# A nanobody against a Tetranychus urticae chitinase

The target is a chitinase from Tetranychus urticae, possibly a single domain of it: MNRKIGYDFNTFLNFLNHHAIIRHLDQIHVMAFHLRTNWTGFADIHSPLYPRSFDTFDEMTLNVRDGLKMWVDAGAPKNKLIVGVPFFGKSFTLKNPKKNTQKSPITQPGLGVAGNYSHEPGFLTYYEVYKLINFLSVHSGKWTRKWDAQGKAPYAFHKDQWVGYEDDESLAAKMEFIKNEGYGGAMIWSIG

The starting nanobody, numbered sequentially along its chain: QVQLQESGGGLVQAGGSLRLSCAASGRTDGIVLTGWFRQAPGKEREFVAAITRDGRDIKYVDSVKGRFTISRDNSKNTVYLEMNSLKPEDTAVYYCGAIVSTPGRSLSFKRERYWGQGTQVTVSS

Here is the predicted structure of the unmutated complex.
Amino acid sequence: MNRKIGYDFNTFLNFLNHHAIIRHLDQIHVMAFHLRTNWTGFADIHSPLYPRSFDTFDEMTLNVRDGLKMWVDAGAPKNKLIVGVPFFGKSFTLKNPKKNTQKSPITQPGLGVAGNYSHEPGFLTYYEVYKLINFLSVHSGKWTRKWDAQGKAPYAFHKDQWVGYEDDESLAAKMEFIKNEGYGGAMIWSIG
Amino acid sequence: QVQLQESGGGLVQAGGSLRLSCAASGRTDGIVLTGWFRQAPGKEREFVAAITRDGRDIKYVDSVKGRFTISRDNSKNTVYLEMNSLKPEDTAVYYCGAIVSTPGRSLSFKRERYWGQGTQVTVSS
């Protein structure tokens, strides 16, 4: 009986108009990342494609699939939805280096050591992660890469440092998802 | 903005069954997730079961798997918890919880959590 879409509908319409003006197209750019942060107290990837069996009640819909579905359920046409893909990693400092899987405790505030290029704790550019995994592992110690089969994204750790990121495998999975679901495309988000 | 009302609690003998209902009213079109939690006296509230708006994803705590079933009826904006083979340790106040998610200004999602008032389930031996 009650309110169908009062404030939420007007907020949605204003959002669509704002993005149409900026791009002069009827596109909605959905930033489906930063879905996990140091505020959780645990290390995890921040842009999982699908839900994982270990996701909590608060986390069950915090993934790319469900983030896009929320817009569809609110009335957005799929072909106007542009999926934001993060070209950066979020990093953490583990409380115990020997507990280094997903959902392992982090310190307080638990941000990872700043990278030499980005200089921001808790953040690494795509390039910085690539170098750590492929080149610095050879020269400064081995990073161990793991794959989240449910969330379709990698993470890596070395000593007390942990990073969730994107690589060719996770990007391919997201592009396949975008194609199969009929979304309008992808947009790469980086810090510059 | 969203109101949740639980019903169906009561006293039942061990081995018995109850069906809890959580009726949502108000601005329900933003609900993306509904779940059941329970709190026994002197204990922390614990997760029991959850179901997404479209029914595609369902989750249970291990202690109730095979005995409890969560389901939804979208025509009534109601989520159910069928509780079978009840045990004394299932005795608790059962709360319905919902997550509302709406588009945010910065392409983020505003998420709000709503709770019902709870319904008592008592399982006698």

All structures and binding effects here are computed, so they are plausible estimates and not measurements.

## Around the target's F57 and D58

The starting design is the first template. What happens with R to A at position 113, in the nanobody's CDR3?

Result: Computed binding goes down sharply. R113 forms a salt bridge with the target's D58, which a small, neutral alanine cannot do. The candidate cannot be placed reliably, suggesting that this charge pair helps anchor the complex.

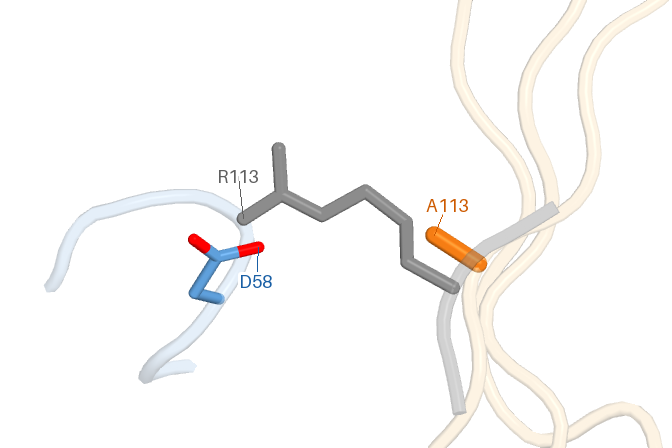
R to A at position 113 beside the target's D58, with the old side chain gray, the new one orange and target residues blue. Dashes in these pictures mark polar contacts in a single prediction; the text goes by what most predictions agree on, which may be fewer bonds.

How does R to V at position 113 compare with the template?

Result: This candidate is a much poorer predicted binder. Valine makes no lasting contact in place of the bridge to the target's D58, and the nanobody shifts. A little more hydrophobic bulk seems no substitute for arginine's reach and charge.

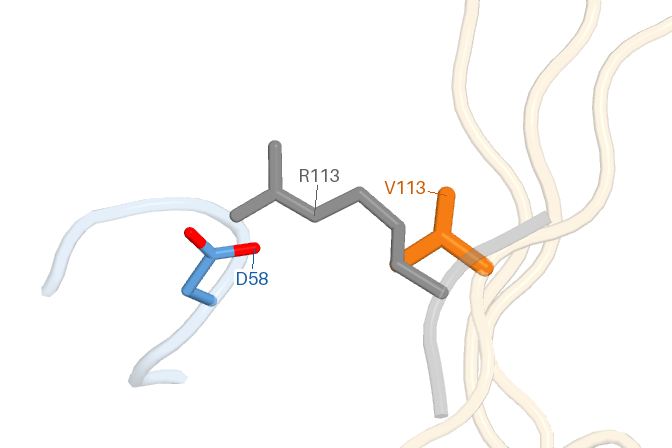
R to V at position 113, with the target's D58.

What follows from I to Y at position 99 and G to I at position 104, both in CDR3?

Result: The pair is predicted to boost binding. I99 only packs against the target's F57, whereas Y99 also packs against D58 and hydrogen-bonds to it. Position 104 makes no consistent contact before or after. Tyrosine's ring and hydroxyl plausibly suit these aromatic and acidic neighbors, though neither change is tested alone. Both enter the template.

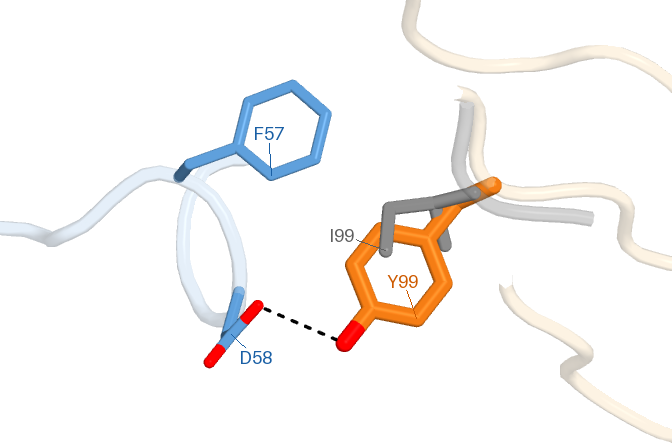
I to Y at position 99, with the target's F57 and D58.

What does R to H at position 111, in CDR3, do?

Result: It is predicted to diminish binding greatly. R111 hydrogen-bonds to the target's T61 and D58 backbone while lying against L62. The candidate has no dependable placement, perhaps because the shorter histidine cannot span these partners.

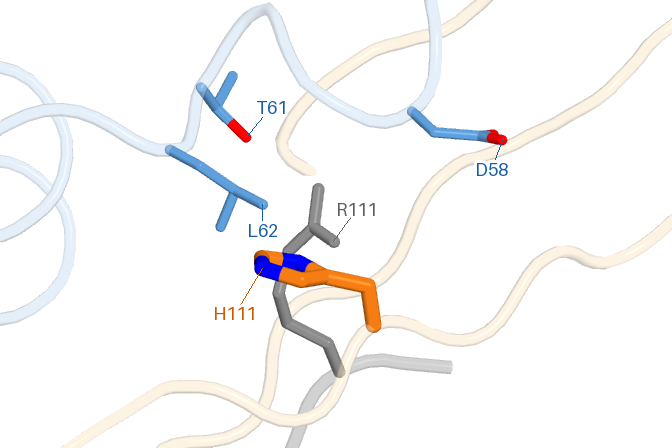
R to H at position 111, overlaid on the template's pose, with the target's D58, T61 and L62.

How does a candidate fare with T to S at position 34, in CDR1, and A to V at position 50, in CDR2?

Result: Computed binding falls steeply. In the template, T34 grazes the target's F57, and A50 sits against F57 and M60. The candidate's position on the target is uncertain. Branched valine may crowd a snug hydrophobic spot, but the serine could also contribute.

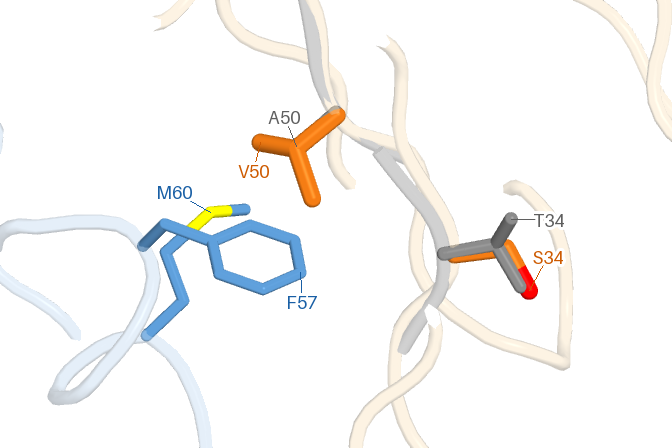
A to V at position 50 and T to S at position 34, overlaid on the template's pose, with the target's F57 and M60.

## The CDR2 edge and the middle of CDR3

What comes of D to F at position 54, in CDR2, with S to L at position 106, in CDR3?

Result: The candidate is a poorer predicted binder. D54 lies against the target's K69, while F54 lies against D73. L106 reaches the target's L16, where serine had no regular partner. Trading an acid beside a lysine for a hydrophobic ring beside an acid may be the cost, but the two effects cannot be separated.

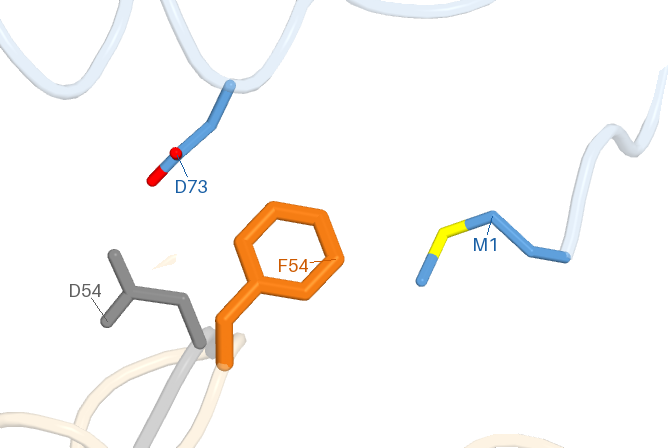
D to F at position 54, with the old binder overlaid on the new pose and the target's M1 and D73 drawn.

What is the effect of L to G at position 107, in CDR3?

Result: Computed binding goes up. L107 only brushes the target's H29 and W71, whereas G107 forms a backbone-to-backbone hydrogen bond with M31. The nanobody's F109 also leaves the target's W71 and gains L35 and L62. Glycine's small size and flexibility probably let the loop settle closer, and it joins the template.

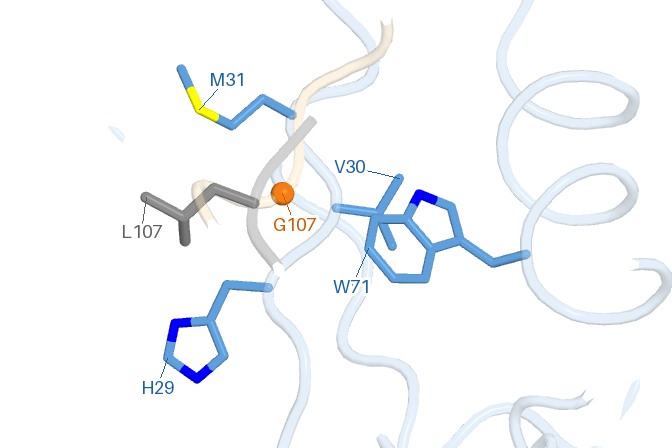
L to G at position 107, with the old binder overlaid on the new pose and the target's H29, V30, M31 and W71 drawn.

What about D to N at position 54 together with G to P at position 107?

Result: These changes are predicted to diminish binding severely. The template's D54 forms a salt bridge with the target's K69, and G107 bonds to the M31 backbone. The candidate yields no trustworthy pose. Asparagine lacks the charge, while proline restricts the backbone and has no amide hydrogen to donate, so either could be responsible.

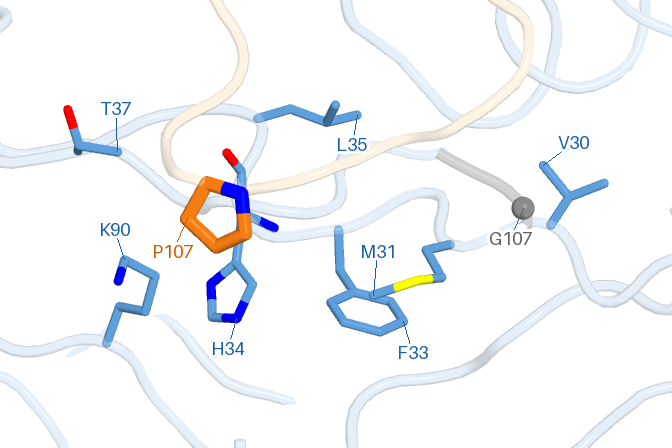
G to P at position 107, overlaid on the template's pose, with target residues including V30, M31 and L35.

How do G to I at position 30, in CDR1, and D to V at position 57, in CDR2, affect the template?

Result: They give a far poorer predicted binder. Position 30 has no stable contact either way. The nanobody's D57 bridges to the target's R65, despite the like-charged D66 nearby, whereas V57 packs on M60. The pose moves, with the nanobody's V32 gaining the target's M70 and F109 losing L35 and L62. The missing salt bridge is a plausible cause, though replacing glycine could also reshape CDR1.

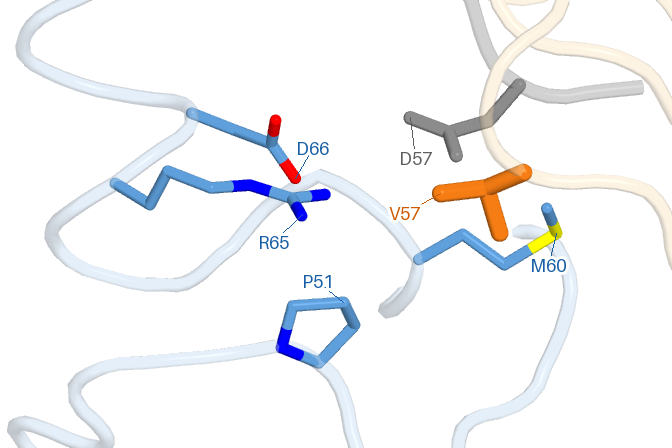
D to V at position 57, with the target's P51, M60, R65 and D66.

What happens with S to F at position 101, in CDR3?

Result: Computed binding stays about level. S101 touches the target's M70, and F101 adds W71. As the nanobody shifts, its V32 also meets M70, but G107 loses its bond to M31 and F109 loses L35 and L62. Gains and losses appear to cancel, and the template keeps serine.

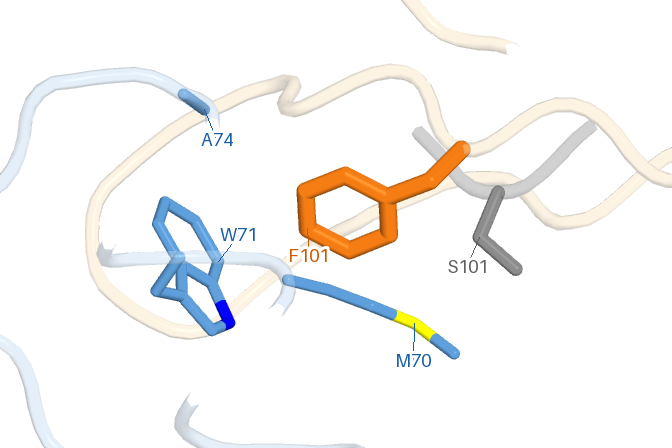
S to F at position 101, with the target's M70, W71 and A74.

## Along the target's helices and their margins

What follows from T to F at position 34, in CDR1, and K to T at position 110, in CDR3?

Result: This candidate is a better predicted binder. F34, like threonine, only skims the target's F57, and T110 gives up lysine's faint contact with Y7. The pose adjusts, bringing the nanobody's V32 against the target's T61 and its D54 near the like-charged D66. These contacts do not clearly explain the gain or show which change matters. Both pass into the template.

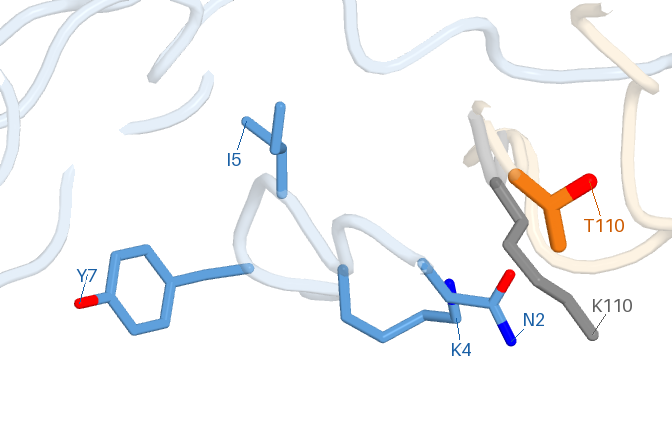
K to T at position 110, with the target's N2, K4, I5 and Y7.

How does the candidate with D to W at position 57 and Y to N at position 99 fare?

Result: Computed binding drops heavily. The changes remove the acid that pairs with the target's R65 and the tyrosine that contacts F57 and D58, and no reliable placement emerges. Tryptophan is bulky and uncharged, and asparagine has no ring to pack with. Either may account for the drop.

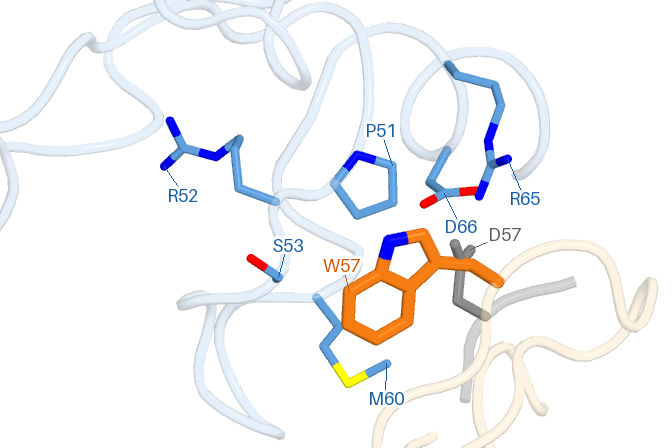
D to W at position 57, with target residues including M60, R65 and D66.

What does P to L at position 103, in CDR3, do?

Result: It is predicted to diminish binding substantially. P103 nestles against the target's M70, W71 and A74, while leucine keeps only W71. The nanobody moves, and although its F109 picks up W71 and A74, its V32 leaves T61 and its R56 loses a salt bridge with D66. Proline's compact ring probably both fits this patch and holds the loop's shape.

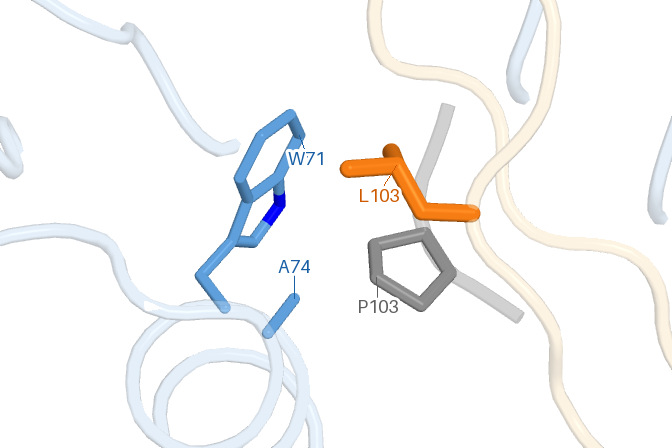
P to L at position 103, with the old binder overlaid on the new pose and the target's W71 and A74 drawn.

And if P to L at position 103 is combined with R to T at position 113?

Result: The candidate is a far poorer predicted binder than the template. L103 again holds only the target's W71, and T113 merely grazes F57 and D58 in place of the salt bridge. In the shifted pose, the nanobody's D54 gains a bridge to K69, but R56 loses its bridge to D66 and Y99 its hydrogen bond to D58. Leucine alone already causes a large drop, so threonine's share is unclear.

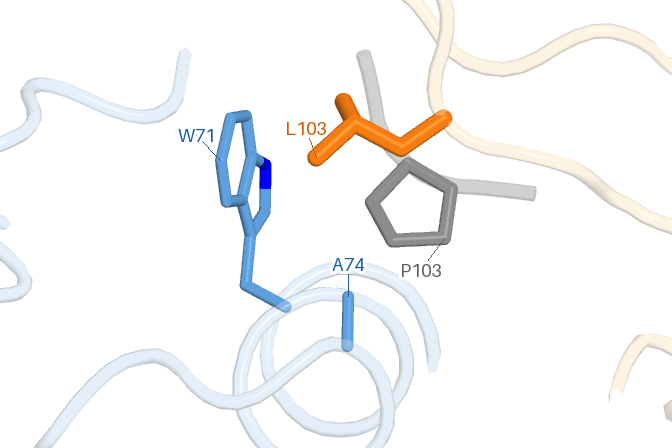
P to L at position 103, shown for the paired changes with the old binder overlaid on the new pose and the target's W71 and A74 drawn.

What is the effect of A to S at position 98, in CDR3?

Result: Computed binding is essentially unchanged. Both small residues lightly touch the target's F57. The nanobody's D54 gains a salt bridge with K69 and its R111 a hydrogen bond to the M60 backbone, without a clear benefit. The template keeps alanine.

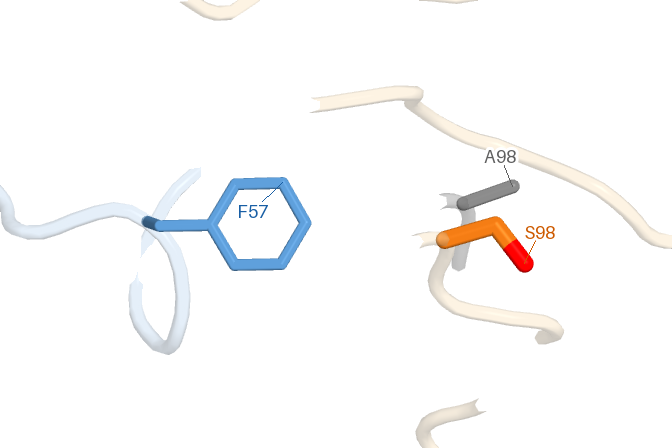
A to S at position 98, with the target's F57.

## The interface as a whole

The best design carries F34, Y99, I104, G107 and T110. It is a far better predicted binder than the start, with a confidently modelled interface.

Its sequence is: QVQLQESGGGLVQAGGSLRLSCAASGRTDGIVLFGWFRQAPGKEREFVAAITRDGRDIKYVDSVKGRFTISRDNSKNTVYLEMNSLKPEDTAVYYCGAYVSTPIRSGSFTRERYWGQGTQVTVSS

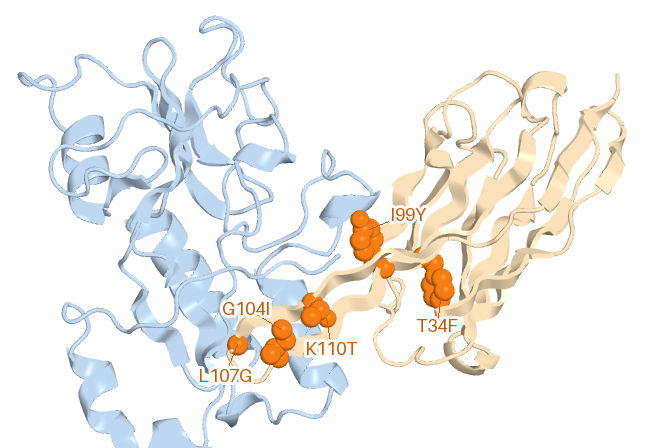
The final complex, with the target pale blue, the nanobody pale orange and side chains that differ from the start as orange spheres.

The predictions favor a hydrophobic cradle for the target's F57, built from the nanobody's L33, F37, F47, A50 and Y99, with L33 and A50 also covering M60. Around the target's D58, they favor long arginines at positions 111 and 113 and, less certainly, tyrosine's hydrogen bond from position 99.

In CDR3, the favored residues are proline at 103 against the target's M70, W71 and A74, glycine at 107 for backbone pairing with M31, and aromatic F109 against L35, L62 and M70. In CDR2, the nanobody's D57 and R56 complement the target's R65 and D66, D54 lies against K69, and K59 bonds to the backbone of S53 and D55.

The predictions argue against shortening either CDR3 arginine or replacing P103 with leucine. On the weaker evidence of paired changes, they also discourage removing the acids at 54 and 57, enlarging A50 or putting proline at 107. Extra hydrophobic contact appears to offer little when it displaces the contacts already holding the loops in place.